Engineer: The target is a carrier domain-containing protein from Actinomycetes: MTELDDTASVVLNTLSEVLGKPIGELRAREALATHGWDSLSSLEALSRLESRLAVTLDLRAYHAAHTVTALIDLVAAAATSNAGAGRRG

The starting nanobody, numbered sequentially along its chain, is: EVQLVESGGGLVKPGGSLRLSCAASGFTISTSIMAWFRQAPGKEREFVSAISPRGRTVYVDSVKGRFTISRDNAKNSLYLQMNSLRAEDTAVYYCAALRRGYFSGSRVGYWGQGTLVTVSS

Here is the predicted structure of the unmutated complex.
């Protein structure tokens, strides 16, 4: 299982849901602002991502992420840190 | 049978304060993004503030530092504390619950009926 691939898929699907854009369009244009990204859609995406991936994102880093790739990287880093805690075996 | 009922609106002088409340019934607000919108006469309804299930908040720039959104999950209620009110804050204020998931229609699943706030000298 490639957790990075799973993370990227969750981020892209979440952005697609919140912004009303197909994933292909999100991949083609990296800048979030080109897809109608605003404070409300940012909060919607944050809420869904934290819930779906059981993570808590650093809000300063989250608000500094202006591209699809930056969001994927941020979420992947948070998911990796969270997954290392409390695991047995 | 979902209802969102706003209260606390009224007439206030510039610089004054009001606290709006929104009592929800027919669903549990704790798992939804809850929001306040407002509509001034002759204008389109605009976003004011939202709060996520984890308590994260956002505000439109014109109200930052003056308005505070909060909720009380035990009372199933949403609040908006409005301080340093200005004439341009005059509007009908609406409580809203956002839909989950993708949809091609409105992102708001439920609207309240609104409460009028008038800021006048």
């Amino acid at each position: 299982m490639t957790e990075l691939d799973d993370t990227a898929s969750v981020v892209l699907n979440t952005l697609s849901e919140v912004l009303g854009k197909p994933i292909g369009e999100l991949r083609a244009r990296e800048a979030l602002a080109t897809h109608g990204w605003d404070s409300l859609s940012s909060l919607e995406a944050l809420s869904r991502l934290e819930s779906r991936l059981a993570v808590t994102l650093d809000l300063r880093a989250y608000h500094a992420a202006h591209t699809v790739t930056a969001l994927i990287d941020l979420v992947a880093a948070a998911a990796t840190s969270n997954a290392g805690a409390g695991r047995r075996g | 049978e979902v209802q969102l009922v706003e209260s606390g609106g009224g007439l206030v002088k510039p610089g004054g304060s009001l606290r709006l409340s929104c009592a929800a019934s027919g669903f549990t607000i704790s798992t939804s993004i809850m929001a306040w919108f407002r509509q001034a006469p002759g204008k389109e309804r605009e976003f004011v503030s939202a709060i996520s299930p984890r308590g994260r908040t956002v505000y439109v720039d014109s109200v930052k530092g003056r308005f505070t959104i909060s909720r009380d999950n035990a009372k199933n209620s949403l609040y908006l504390q409005m301080n340093s009110l200005r004439a341009e804050d005059t509007a009908v204020y609406y409580c809203a619950a956002l839909r989950r998931g993708y949809f091609s229609g409105s992102r708001v699943g439920y609207w309240g009926q609104g409460t009028l706030v008038t800021v006048s000298s």

Analyst: All structures and binding outcomes here are computed, not measured.

Engineer: What does I33F/I51N do? In the binder's CDR1, Ile33 rests against the target's Leu43, Glu44 and Ser47, while CDR2's Ile51 grazes Leu43.

Analyst: It brings a large predicted loss, with no reliable placement on the target. Phenylalanine may crowd that helix, or asparagine may unsettle the nanobody's fold.

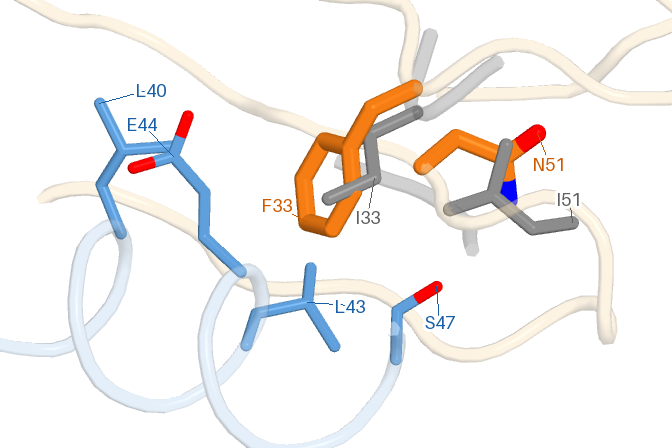
I33F/I51N near target Leu43, Glu44 and Ser47, with old side chains gray, new ones orange and target residues blue. The close-ups each come from a single predicted structure, whose polar contacts are dashed; the discussion ignores those that don't recur across predictions.

Engineer: And S52T/Y102P? Ser52 meets target Leu43, and CDR3's Tyr102 lies against target Glu17 and Gly20.

Analyst: This is expected to be a weaker binder. Thr52 adds contact with target Ser47, but Pro102 only skims the surface, and binder Arg107 loses its salt bridge to target Glu44. Proline may reshape CDR3.

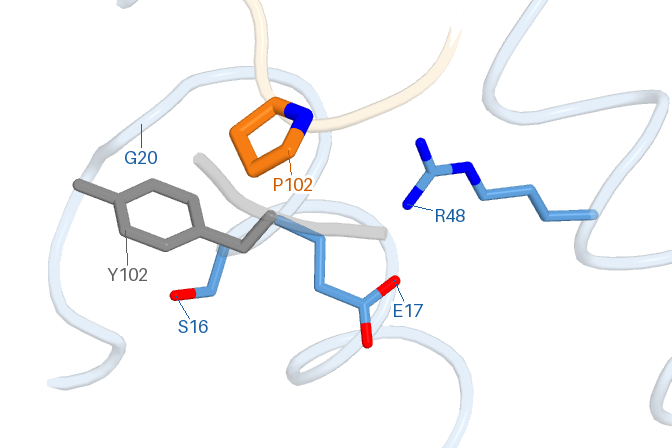
Y102P beside target Glu17, Gly20 and Arg48.

Engineer: What about R54L/G101A/Y102N/R107T? Besides Tyr102, it replaces Gly101, which grazes target Arg48, and two arginines that form salt bridges with target Glu50 and Glu44.

Analyst: The predicted loss is large, and no dependable complex emerges. Removing two positive charges facing an acidic helix is a plausible cause.

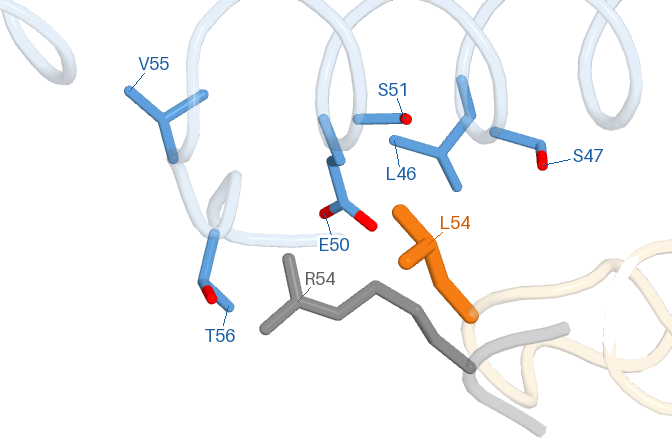
R54L laid onto the baseline's pose, near target Glu50, Val55 and Thr56.

Engineer: How does R54S/G101N fare? Arg54 pairs with target Glu50 and hydrogen-bonds to the target's Thr56 and Val55 backbone. Gly101 hardly reaches target Arg48.

Analyst: It is a predicted loss. Neither new residue keeps a steady contact, and serine is probably too short to replace arginine's bonds.

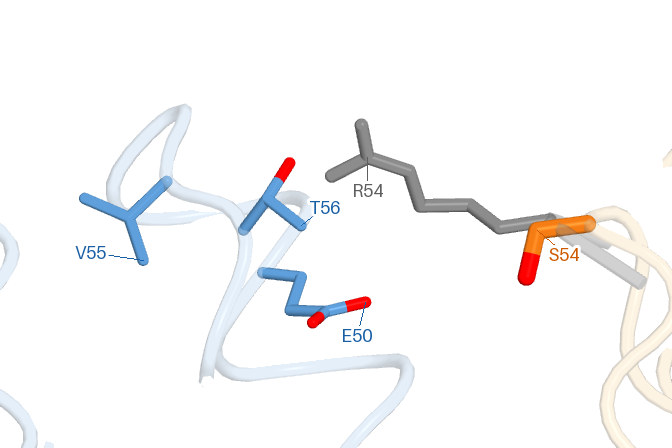
R54S with target Glu50, Val55 and Thr56.

Engineer: Take I33V/S52N/R56G/R100F. Ile33 and Ser52 share target Leu43, and Arg100 brushes target Arg48. Arg56 lies along the target's Leu46 and Leu59 and pairs with its Glu50.

Analyst: A much weaker binder is expected, with no trustworthy pose. I suspect glycine, which offers neither Arg56's charge nor its packing, though the four mutations cannot be separated.

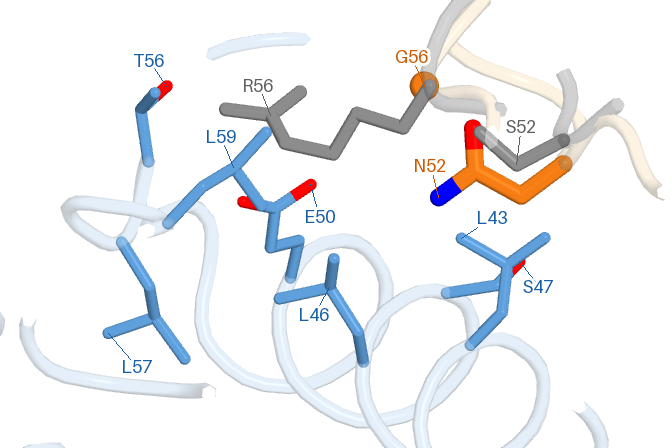
R56G/S52N near target Leu43, Leu46, Glu50 and Leu59.

Engineer: What of R54H/R56V/V58T? Both CDR2 arginines pair with target Glu50, and Val58 touches target Ser39 and Leu43.

Analyst: That gives a large predicted loss, and the binder's position becomes uncertain. Target Glu50 probably lacks a partner, since valine is neutral and histidine mostly so.

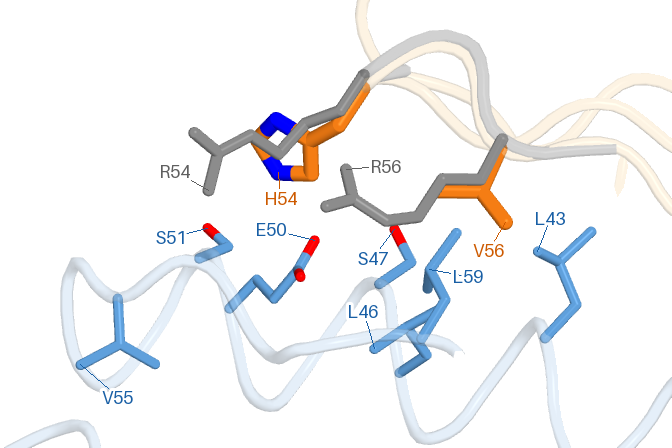
R56V/R54H laid onto the baseline's pose, near target Leu46, Glu50 and Leu59.

Engineer: And S32R/S52N/T57Y? Of these, only Ser52 steadily touches the target, at Leu43.

Analyst: This design is expected to be a stronger binder and becomes the baseline. Asn52 keeps that contact and hydrogen-bonds to target Ser47. Tyr57 leans on target Leu59, its backbone bonding to target His63. Arg32 makes no steady contact, so the wider CDR2 footprint is the likelier explanation.

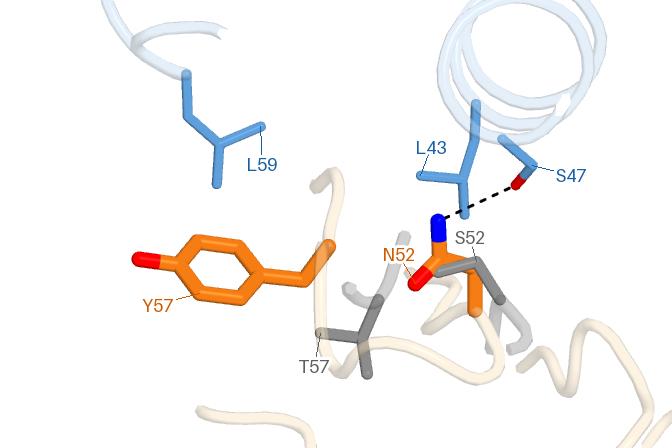
S52N/T57Y with target Leu43, Ser47 and Leu59.

Engineer: Consider R56I/L98G/Y102G/F103P. On the target, Arg56 holds Leu46, Glu50, Leu59 and the Leu57 backbone. In CDR3, Leu98 meets target Leu40, Tyr102 grazes Arg48, and Phe103 covers Ser41 and Glu44.

Analyst: The result is a predicted loss. The binder shifts, and Gly98 and Pro103 lose contact. Ile56 reaches target Leu43 and Leu59, but this packing apparently cannot offset the missing salt bridge and CDR3 contacts.

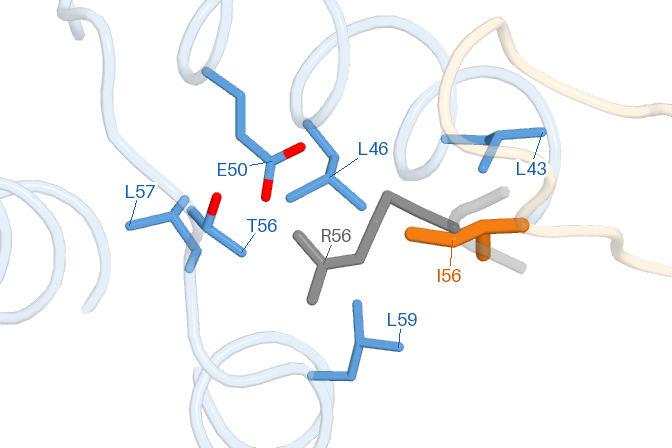
R56I among target Leu43, Leu46, Glu50 and Leu59.

Engineer: What happens with T31N/N52S/Y57A? Thr31 has no steady contact, Asn52 bonds to target Ser47, and Tyr57 engages target Leu59 and His63.

Analyst: It is expected to be a weaker binder. Those three contacts disappear, though Ser52 still meets target Leu43. Arg32 remains, which supports crediting the earlier predicted gain to the Asn52 and Tyr57 pair.

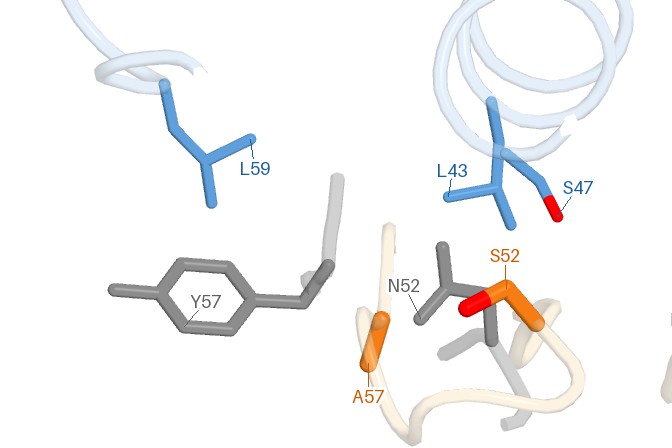
N52S/Y57A beside target Leu43, Ser47 and Leu59.

Engineer: How about I33T/A50L/Y102Q/R107Y? Ile33 sits on target Leu43 and Glu44, while Ala50 and Tyr102 touch only lightly. Arg107 now pairs with target Asp38 and lies against Leu40.

Analyst: A large predicted loss follows, without a reliable pose. Lost charge at 107, added polarity at 33 or crowding at 50 could each contribute.

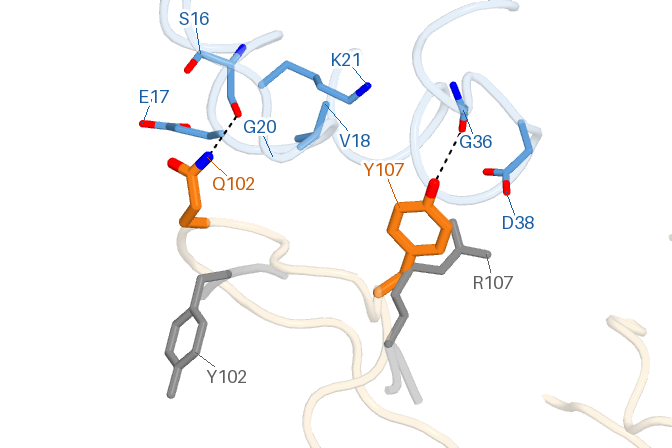
R107Y/Y102Q near target Glu17, Gly20 and Asp38.

Engineer: And A50T/R56I/V58T/Y102D? Ala50 grazes target Leu40 and Leu43, and Tyr102 grazes Arg48. Arg56 pairs with target Glu50, while Val58 meets target Ser39, Leu43 and His63.

Analyst: This is expected to be a much weaker binder, with no settled placement. Losing arginine while adding aspartate probably suits this acidic surface poorly.

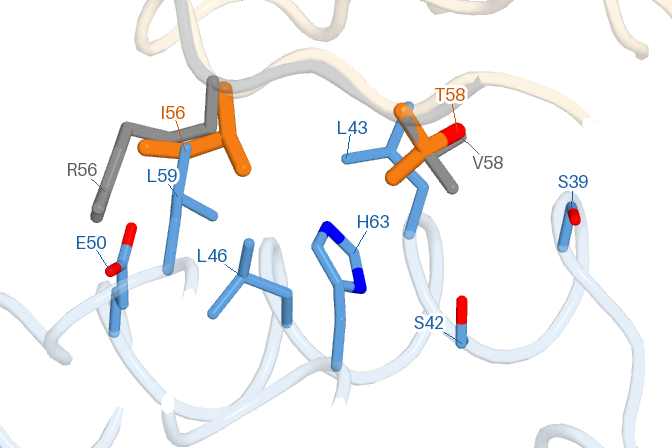
R56I/V58T laid onto the baseline's pose, near target Leu43, Glu50 and His63.

Engineer: What does R54G/R56T do? Both arginines pair with target Glu50 and bond to the target loop at Thr56 and Leu57.

Analyst: It produces a large predicted loss. Gly54 loses contact, the binder's Thr56 keeps only target Leu59, and Tyr57 lets go as the pose shifts. With nothing else mutated, this suggests the arginines together anchor CDR2.

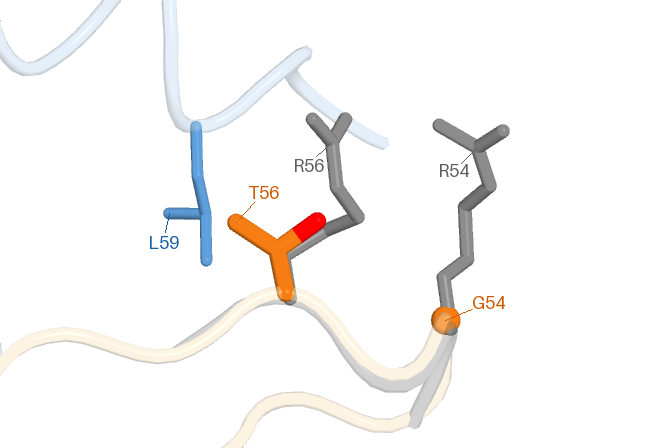
R56T/R54G near target Leu59, with the old binder laid onto the new pose.

Engineer: What about G55L/V108I, in CDR2 and CDR3? Neither old residue steadily touches the target.

Analyst: It is a predicted gain and becomes the baseline. Ile108 just brushes target Leu40 and Leu55 has no steady partner, so the contacts do not explain it.

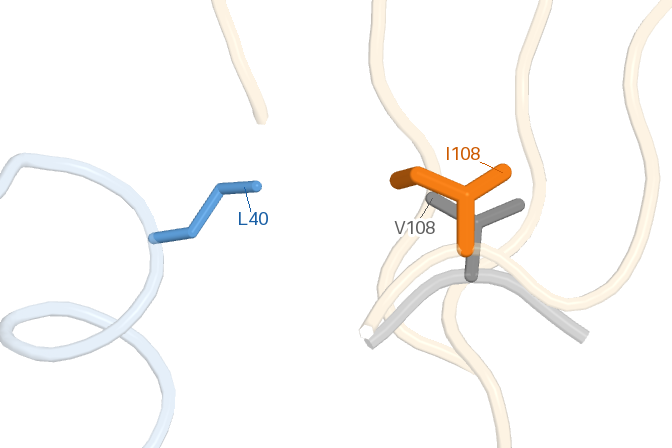
V108I beside target Leu40.

Engineer: How does T31N/N52T/R100P/F103Y compare? Asn52 bonds to target Ser47, and Phe103 rests on target Val18 and Glu44. The other two lack steady contacts.

Analyst: Here the predicted loss is large. Thr52 touches target Ser47 without the hydrogen bond, Tyr103 only grazes target Arg48, and Tyr57 loses its hold. Threonine may displace CDR2, or proline may distort CDR3.

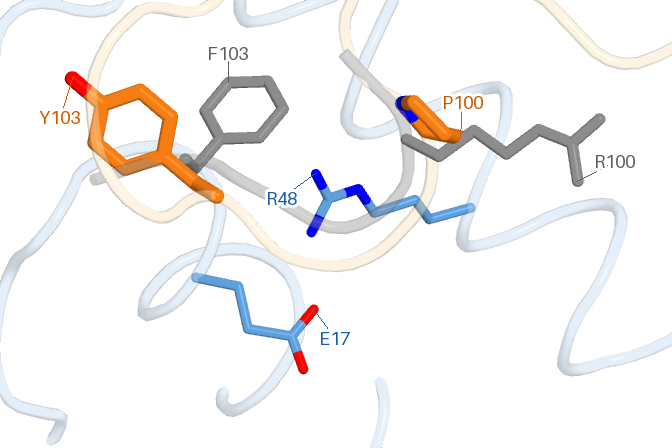
F103Y/R100P near target Glu17 and Arg48, with the old binder laid onto the new pose.

Engineer: And T31N/F103Y/S104L/S106N? Only Phe103 has steady contacts, with target Val18 and Glu44.

Analyst: This is expected to be a stronger binder and becomes the baseline. Leu104 settles against target Leu19 and Gly20, while the other three make no steady contact, so new hydrophobic packing is the likely reason. T31N/F103Y is evidently tolerated in this combination.

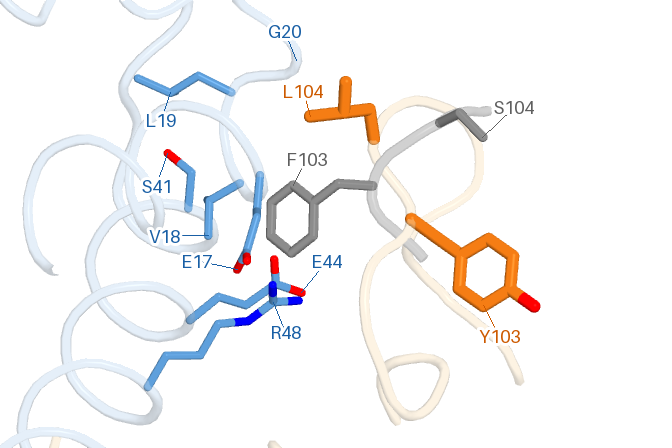
F103Y/S104L with target Val18, Leu19, Gly20 and Glu44.

Engineer: What of R56L/Y57R/L104F? Arg56 holds the target's Leu46, Glu50 and Leu57 backbone, Tyr57 its Leu59 and His63, and Leu104 its Leu19 and Gly20.

Analyst: A much weaker binder is expected. The pose moves, Arg57 has no steady contact, Leu56 meets only target Leu59, and Phe104 only Gly20. New CDR3 bonds to target Glu44 apparently cannot replace the CDR2 anchor.

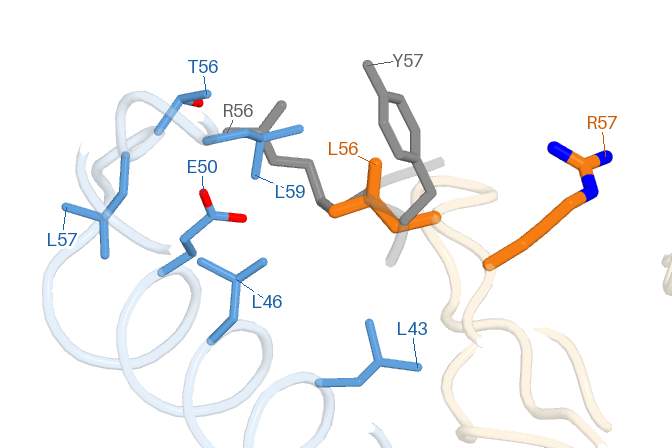
R56L/Y57R near target Leu46, Glu50 and Leu59.

Engineer: Which design is best overall?

Analyst: The one combining S32R/S52N/T57Y, G55L/V108I and T31N/F103Y/S104L/S106N. It has a confidently modelled interface and is expected to be a much stronger binder than the start: EVQLVESGGGLVKPGGSLRLSCAASGFTISNRIMAWFRQAPGKEREFVSAINPRLRYVYVDSVKGRFTISRDNAKNSLYLQMNSLRAEDTAVYYCAALRRGYYLGNRIGYWGQGTLVTVSS

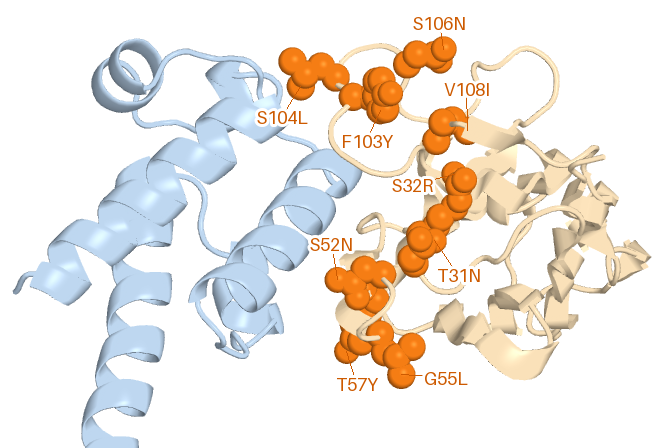
The final complex, with the target pale blue, the binder pale orange and side chains that differ from the start as orange spheres.

Engineer: What does this target want from a binder?

Analyst: The predictions favor arginines at binder positions 54 and 56, long and positive enough to pair with target Glu50 and bond to the adjoining loop. Nearby, they favor Asn52 for its hydrogen bond to target Ser47, and aromatic Tyr57 against target Leu59.

The target's Leu40 and Leu43 suit hydrophobic cover from binder Ile33, Val58, Leu98 and framework Phe37 and Phe47. In CDR3, Arg107 pairs with target Asp38, while Tyr102 and Leu104 cover target Val18 through Gly20.

The predictions argue most clearly against replacing the CDR2 arginines. Changes to binder Ile33, Ala50 or Arg107, threonine at 52 or 58, and CDR3 prolines also appear only in predicted losses, though always alongside other mutations.